Client: This site on a ferredoxin from Actinomycetes combines exposed hydrophobic side chains with acidic ones. How does an antibody cover the first without leaving the second short of polar partners?

The target sequence is: MHVDVDTEKCCGAGQCVLLAPEVFDQREEDGIVVLLDAEPAEEQHGPVREAAAVCPGMAISLTP

The starting Fv is: VH: QVQLVQSGAEVKKPGSSVKVSCKASGYTFTHHVIHWVRQAPGQGLEWMGIIITSRNRAYYNQRFKGRVTITADESTSTAYMELSSLRSEDTAVYYCARIYVEPFALLYWGQGTLVTVSS VL: DIVMTQTPLSLSVTPGQPASISCRSSQSLVAGYGINLLHWYLQKPGQSPQLLIYKASNRASGVPDRFSGSGSGTDFTLKISRVEAEDVGVYYCMQPFTIYGTFGQGTKLEIK

Structure prediction before any mutation:
Amino acid sequence: MHVDVDTEKCCGAGQCVLLAPEVFDQREEDGIVVLLDAEPAEEQHGPVREAAAVCPGMAISLTP
Amino acid sequence: QVQLVQSGAEVKKPGSSVKVSCKASGYTFTHHVIHWVRQAPGQGLEWMGIIITSRNRAYYNQRFKGRVTITADESTSTAYMELSSLRSEDTAVYYCARIYVEPFALLYWGQGTLVTVSS
Amino acid sequence: DIVMTQTPLSLSVTPGQPASISCRSSQSLVAGYGINLLHWYLQKPGQSPQLLIYKASNRASGVPDRFSGSGSGTDFTLKISRVEAEDVGVYYCMQPFTIYGTFGQGTKLEIK
């Protein structure tokens, strides 16, 4: 799984950090997503898929 | 089996501090945040904050800013919530909780820790 | 902070009768793909809260089909088609939309 983020689409809600804190972080000043791990291990794939699905700005893209 | 086991009940005097522990088991501790929620007698649930366990970084409810410190110890898979300058209004049951990824909801709750603040 | 407002704060219901609880948020809870990030919890006397309804309308595992959730955006409703004695407790709506989660004030359900 490869993870991409589009920071321009991110609304700063922080859901991705709640779901996959080892894959995503957020900037303290505005909450905009920071990608920590673009190629997460298999046990992270469920949390990452849920983060992409619930993201309000649809800022997270996943490819096989 | 995911479990969150909290430290025992405490009786504290006004002006002192309390530190409640929450030992996690059954999952990789750094993969999930821990939430802290309290409930005063006869009152509703009040979210206190979270800890990002992998980075030991917390986010706090503004109401408690300056009095609450939430930390994590990865080596023991334990989260801590410390509340200082205790008042009688801080008498409550304190819970730790963790999300279940699908459905992105707080499903795993500790058993609660009663903290009584009295003179 | 997203403010969650529940009405009523207390219900007294005859067994077998319906009950309805409203929850309003101070801002929209619509996330990606039209998902409404609003959950309902039940806290039975002496217990930790239990997940009842997730994402506005989905029953959690083991929850009877007499419980249903509806609504979108800022207005949400929990309904119990036929109240039973085991349904007593306090019902909370909760939003995980931001990293700063919040609960409604709670609605105490009693049997009269």

Consultant: Both the structures and the effects on binding are computed, and neither has been tested experimentally. HC and LC mark the antibody's heavy and light chains, numbered sequentially rather than by an antibody scheme.

At the start, HC Phe104 lies against target Gln15, Leu18, Leu19 and Val54. HC Arg55 and Arg57 pair with target Asp25, and LC Lys55 with target Glu50. Each round is compared with the working design, the best so far.

Client: Is the variant with HC p.Ile99Asp and HC p.Phe104Trp worth pursuing for binding?

Consultant: No, it is predicted to bind far worse, with no reliable placement on the target. HC Ile99 and Phe104 both rest on target Leu19. Putting a carboxylate and a larger ring beside that hydrophobic patch may be costly, though their effects cannot be separated. The starting design stays.

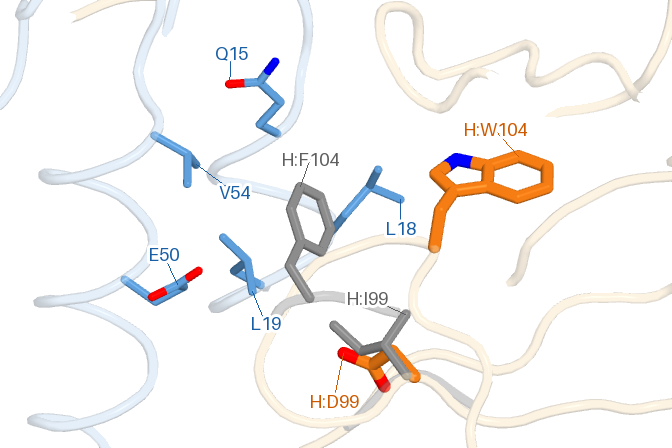
HC p.Phe104Trp and p.Ile99Asp overlaid on the earlier pose near target Leu18, Leu19 and Val54, with old side chains gray, new ones orange and target residues blue. In every panel, a dashed line is a polar contact in that particular model; some don't hold up in repeat predictions, and the text doesn't count them.

Client: Up, down, or flat: binding after HC p.His31Thr and LC p.Phe97Tyr?

Consultant: Flat, by prediction, so neither is kept. HC His31 hydrogen-bonds to target Glu22 and Gln44, which threonine only grazes, so those bonds seem dispensable. LC Tyr97 preserves phenylalanine's backbone bond to target Gln15 and its contact with Pro56.

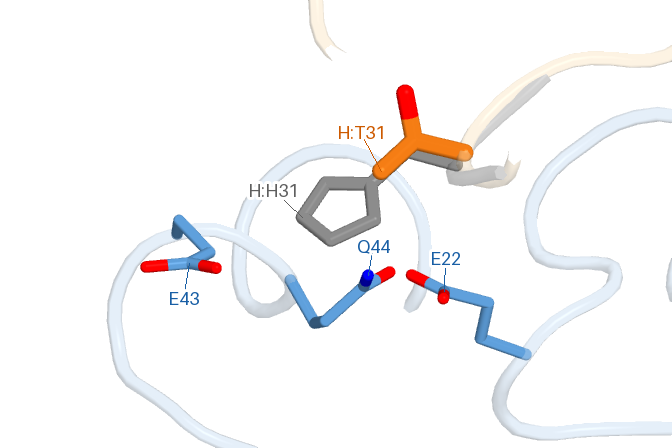
HC p.His31Thr beside target Glu22, Glu43 and Gln44.

Client: With HC p.Ile52Lys and LC p.Pro96Leu, does the antibody still hold on as well?

Consultant: No, it is expected to hold on less well, and both are dropped. HC Ile52 touches target Val17; lysine also reaches Asp25 and the backbone of Pro21 and Phe24. However, HC Arg55 loses its own bond to target Pro21, suggesting that the two cations compete. LC residue 96 stays in faint contact, while LC Gly32 loses a backbone bond to target Cys55.

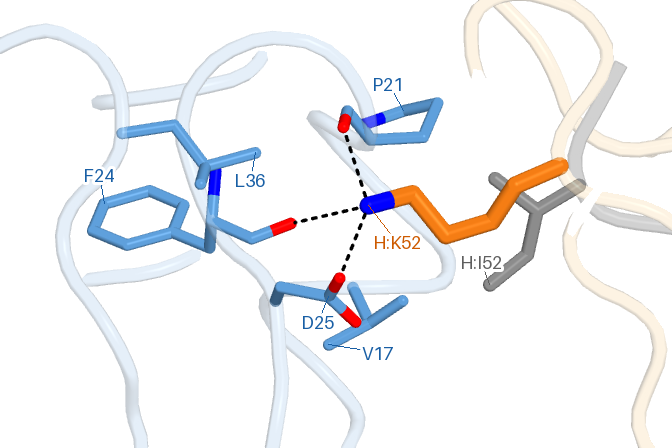
HC p.Ile52Lys beside target Val17, Pro21, Phe24 and Asp25.

Client: Predict the consequence of HC p.Ile52Val and LC p.Ala31Gly for target engagement.

Consultant: Probably stronger engagement, and this becomes the working design. Each mutation removes one carbon, lightening contact with target Val17 and Val54, respectively. Meanwhile, HC Arg57 gains a hydrogen bond to the backbone of target Gln26, and HC Tyr59 also bonds to that residue. The trimming may let the loops settle differently, but the credit belongs to the pair.

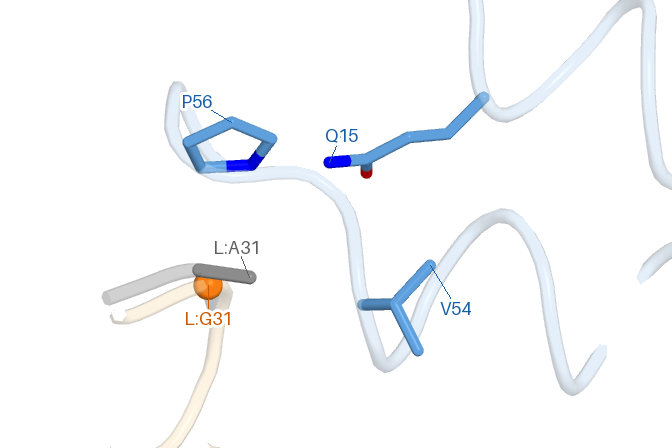
LC p.Ala31Gly beside target Gln15, Val54 and Pro56.

Client: Does the variant with HC p.Ile99Leu and LC p.Ile99Val lose or gain affinity?

Consultant: It loses a great deal of predicted affinity and is set aside. HC Ile99 now just brushes target Leu18, while LC Ile99 covers target Val17 and Leu18 and bonds backbone to backbone with Ala13. Exact shape may matter here, but the variant's placement is too uncertain to explain why such conservative changes cost so much.

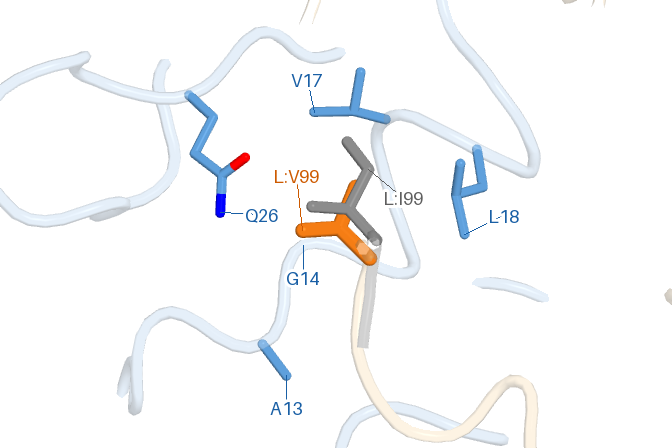
LC p.Ile99Val beside target Ala13, Val17 and Leu18.

Client: Would HC p.His31Tyr with HC p.Arg57Asn bind better or worse than the working design?

Consultant: Far worse in the model, so neither stays. HC Tyr31 keeps histidine's hydrogen bond to target Glu43, but not the one to Glu22. HC Asn57 gives up arginine's salt bridge to target Asp25 and its bond to Gln26, and HC Tyr59 lets go of that glutamine too. Since HC position 31 tolerates threonine, losing the long, positive arginine is the likelier cause.

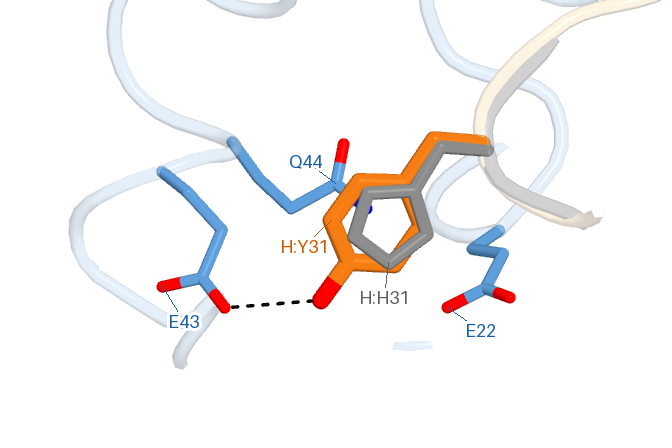
HC p.His31Tyr beside target Glu22, Glu43 and Gln44.

Client: Is HC p.Glu102Ala with LC p.Gly32Pro worth pursuing?

Consultant: No, computed binding is far worse, and no dependable complex emerges. Removing HC Glu102 should relieve repulsion from target Glu50. But LC Gly32 makes backbone hydrogen bonds with target Val54 and Cys55, and proline lacks an amide hydrogen and restricts the backbone. That could mask any benefit from the alanine.

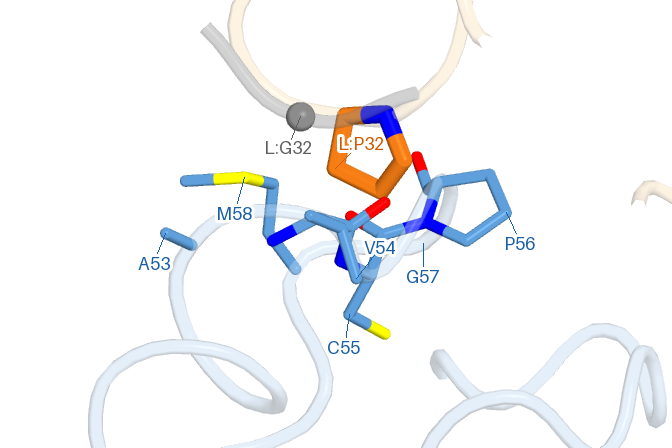
LC p.Gly32Pro overlaid on the earlier pose near target Val54, Cys55 and Pro56.

Client: Is binding up, down, or flat after HC p.Tyr59Phe and LC p.Thr98Ser?

Consultant: Predicted binding is flat, so the working design stands. Lacking the hydroxyl, HC Phe59 leans on target Gln26 instead of hydrogen-bonding to it, while HC Arg57 gains a possibly compensating salt bridge to target Glu28. LC Ser98, like threonine, only skims target Ala13 and Leu18.

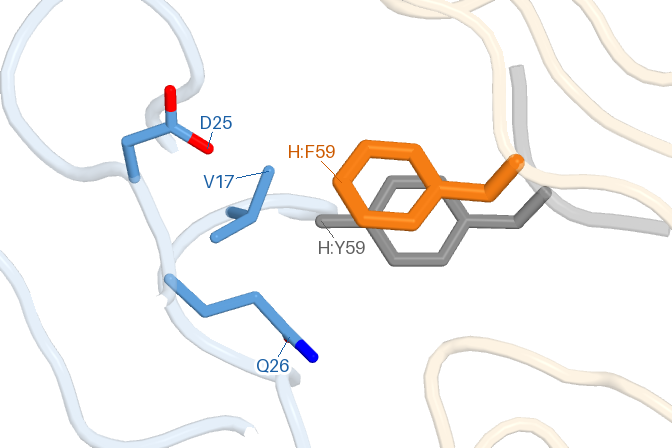
HC p.Tyr59Phe beside target Val17, Asp25 and Gln26.

Client: Does the variant with HC p.Tyr59Gly and LC p.Lys55Glu hold on as well as before?

Consultant: No, its modelled hold is far weaker and its position uncertain, so it is discarded. Glycine removes the HC side chain that meets target Gln26. Glutamate replaces the LC salt-bridge partner of target Glu50 with a like charge. Either the missing ring or the repulsion could be responsible.

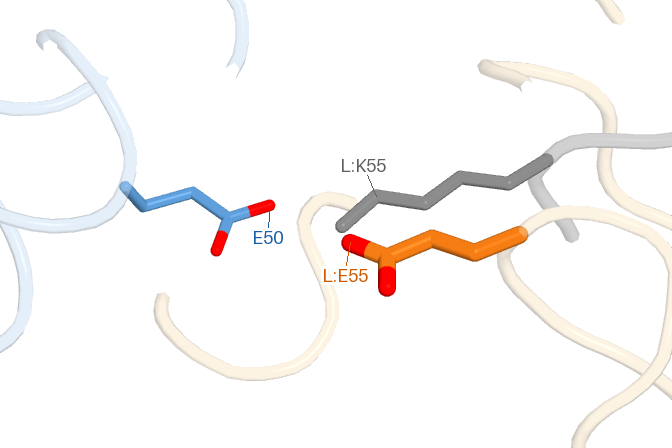
LC p.Lys55Glu beside target Glu50.

Client: What do you predict for engagement after HC p.Leu107Val and LC p.Gly31Ala?

Consultant: Probably no change, and neither is adopted in this round. HC residue 107 makes no lasting target contact in either form. Restoring the methyl at LC position 31 restores packing against target Val54, without a net gain for the pair.

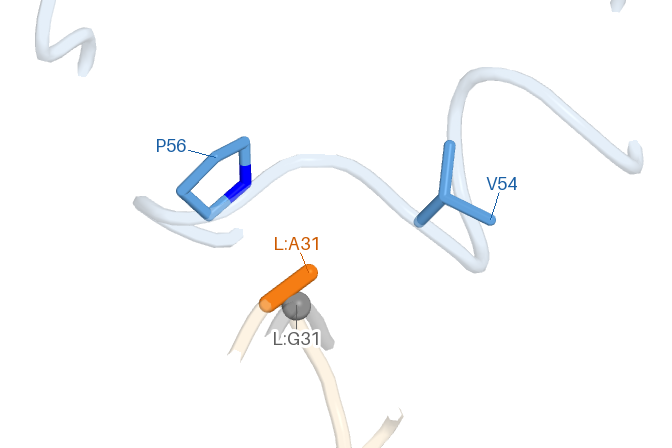
LC p.Gly31Ala beside target Val54 and Pro56.

Client: Do HC p.Val33Leu and HC p.Arg57Lys together lose or gain affinity?

Consultant: They are predicted to lose heavily, leaving no trustworthy bound structure, and are not kept. HC Val33 fits against target Leu18 and Pro21, where leucine may be too bulky. Lysine retains the charge of HC Arg57 but lacks its broad guanidinium group, which may be needed to span target Asp25 and the Gln26 backbone.

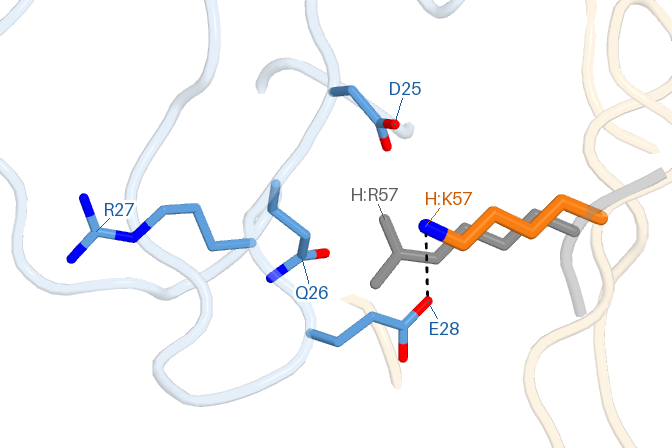
HC p.Arg57Lys beside target Asp25, Gln26 and Glu28.

Client: Would HC p.His31Phe with HC p.Arg57Leu bind better or worse?

Consultant: Far worse than the working design, by prediction. HC Phe31 lies against target Glu22, Glu43 and Gln44 without histidine's hydrogen bonds. HC Leu57 loses hold of target Asp25 and Gln26, and the HC Tyr59 bond disappears again. This echoes the asparagine result, although both variants also put a larger ring at HC position 31.

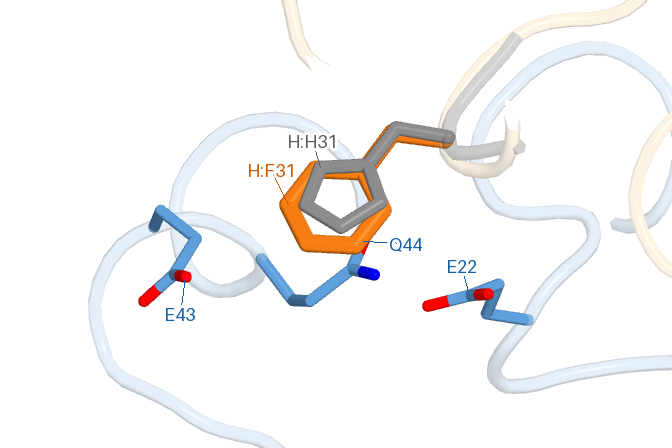
HC p.His31Phe beside target Glu22, Glu43 and Gln44.

Client: Is there reason to pursue HC p.Arg55Lys with LC p.Val30Tyr?

Consultant: No, expected binding is far worse, with no convincing docked arrangement. HC Arg55 both pairs with target Asp25 and bonds to the Pro21 backbone, a double role that lysine may not fill. LC Val30 sits at the fringe of target Pro56, where a bulky tyrosine could disturb the antibody loop.

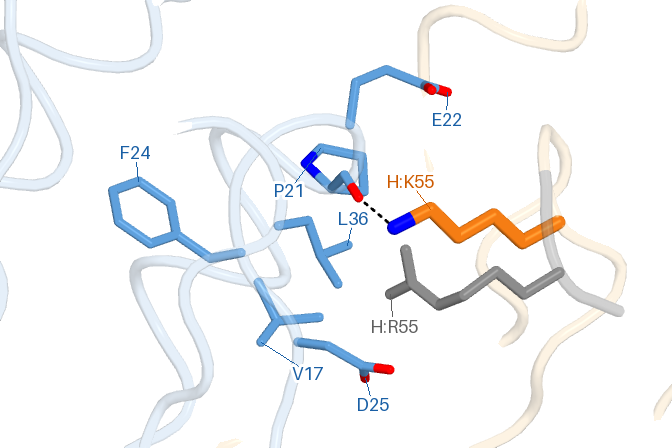
HC p.Arg55Lys beside target Pro21, Phe24 and Asp25.

Client: Up, down, or flat after HC p.Phe104Gln and LC p.Ile99Tyr?

Consultant: Sharply down in the prediction, so both are rejected. The new contacts cannot be read reliably. Polar glutamine probably covers target Leu18, Leu19 and Val54 less well than the HC phenyl ring does, and tyrosine may not fit where LC Ile99 meets target Val17 and Leu18.

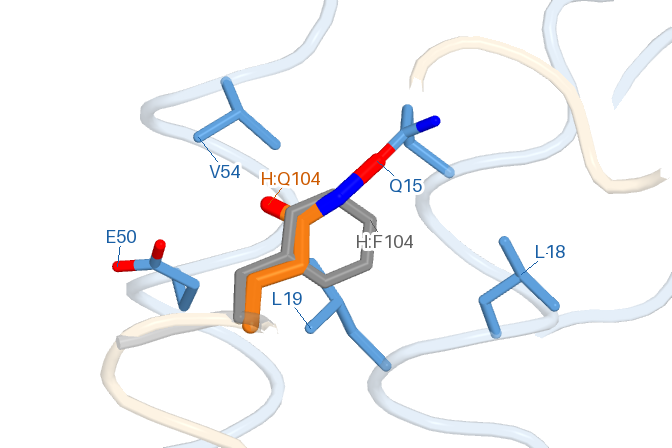
HC p.Phe104Gln beside target Gln15, Leu18, Leu19 and Val54.

Client: Does the hold stay as good with HC p.Thr30Ile and LC p.Thr98Ile?

Consultant: No, it is predicted to weaken, so both threonines stay. HC Ile30 touches target Glu22 but cannot supply threonine's hydrogen bond, and HC His31 loses its packing against target Glu43. LC Ile98 makes fuller contact with target Ala13. Plausibly, that does not repay replacing a hydroxyl with hydrocarbon beside an acid.

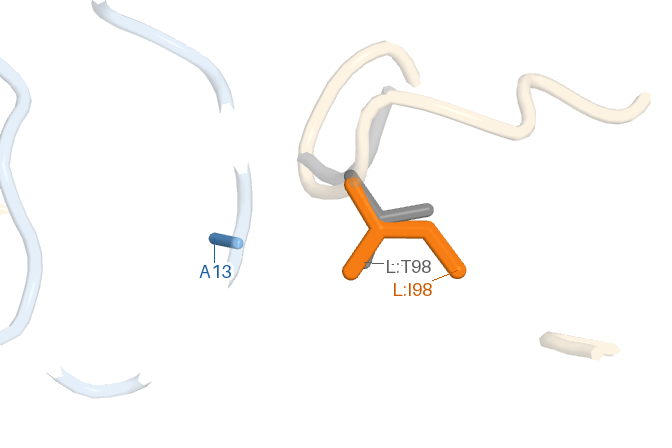
LC p.Thr98Ile beside target Ala13.

Client: Predict what HC p.Tyr100Ala and LC p.Pro96Leu do to engagement.

Consultant: They probably strengthen it, and both enter the working design. The contacts do not explain why: HC residue 100 has no persistent target contact before or after, and LC residue 96 still only grazes target Gln15 and Leu18. An effect on loop shape is possible. The same leucine appears in the weaker HC Lys52 variant, so it does not guarantee a gain.

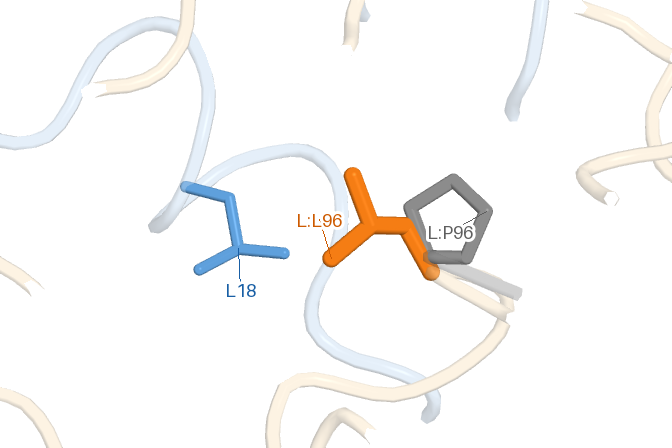
LC p.Pro96Leu beside target Leu18.

Client: Is affinity lost or gained with HC p.Leu107Val and LC p.Leu96Ile?

Consultant: Predicted affinity is gained, and both are carried forward. Again the contacts offer no reason. HC Val107 stays off the target, LC Ile96 skims target Gln15 and Leu18 as leucine does, and LC Leu37 loses its contact with target Gln15. Both new side chains branch nearer the backbone, which might alter packing within the antibody.

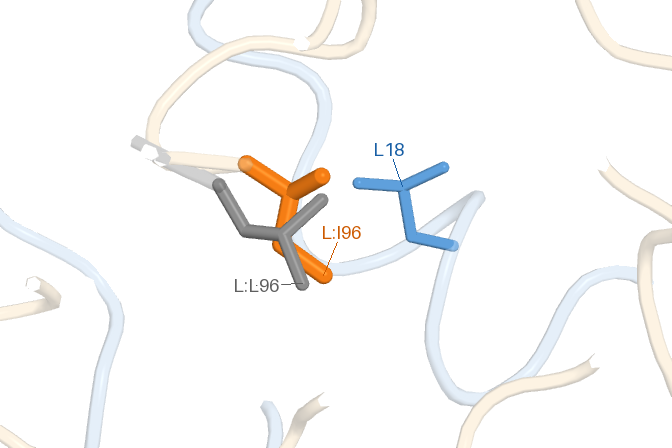
LC p.Leu96Ile beside target Leu18.

Client: Would LC p.Gly31Ala with LC p.Ile96Leu bind better or worse than the working design?

Consultant: Neither; computed binding is about the same, and the working design stands. LC Ala31 regains packing against target Val54, LC Leu37 meets target Gln15 again, and LC residue 96 remains marginal. Tolerating both reversals hints that HC Val52 and Val107 matter more to the earlier gains, though opposing effects could be cancelling.

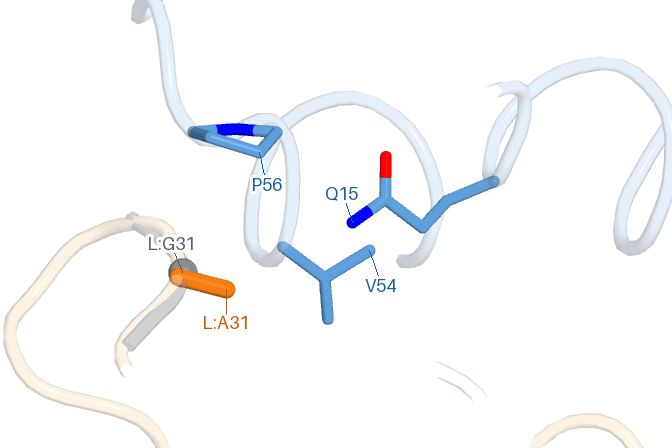
LC p.Gly31Ala beside target Gln15, Val54 and Pro56.

Client: Which design is best overall?

Consultant: The one carrying HC p.Ile52Val, p.Tyr100Ala and p.Leu107Val with LC p.Ala31Gly and p.Pro96Ile. It is predicted to bind far better than the start, and its interface is modelled with confidence.

Its sequence is: VH: QVQLVQSGAEVKKPGSSVKVSCKASGYTFTHHVIHWVRQAPGQGLEWMGIIVTSRNRAYYNQRFKGRVTITADESTSTAYMELSSLRSEDTAVYYCARIAVEPFALVYWGQGTLVTVSS VL: DIVMTQTPLSLSVTPGQPASISCRSSQSLVGGYGINLLHWYLQKPGQSPQLLIYKASNRASGVPDRFSGSGSGTDFTLKISRVEAEDVGVYYCMQIFTIYGTFGQGTKLEIK

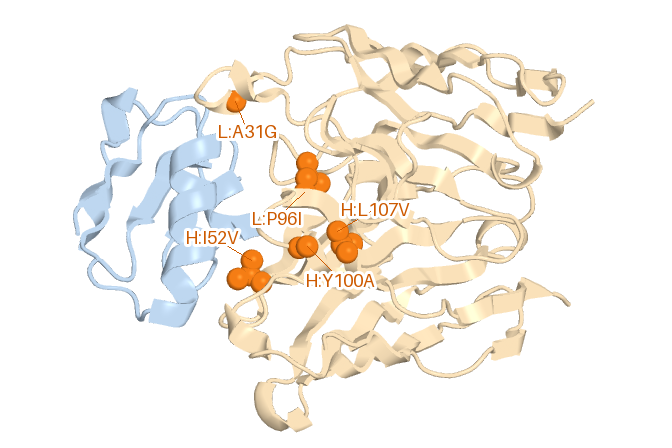
The final complex, with the target pale blue, the antibody pale orange and side chains that differ from the start as orange spheres.

Client: What does this target want from a binder?

Consultant: The mutations all come in pairs, so individual preferences are inferences. The predictions favor closely fitted hydrophobic side chains over target Val17, Leu18, Leu19, Pro21 and Val54, supplied by HC Phe104, Ile99 and Val33 and by LC Ile99. Around them, they favor partners for the acids: HC Arg55 and Arg57 for target Asp25 and the nearby backbone, LC Lys55 for target Glu50, and HC Thr30 for target Glu22. They also favor keeping LC Gly32, which bonds to the target backbone.

The predicted gains come from smaller or reshaped residues at positions with light contact or none, while the main contacts stay intact. The predictions argue against replacing either arginine, even with lysine, crowding them with another cation, facing a target acid with another acid, or adding polarity or bulk over the hydrophobic patch.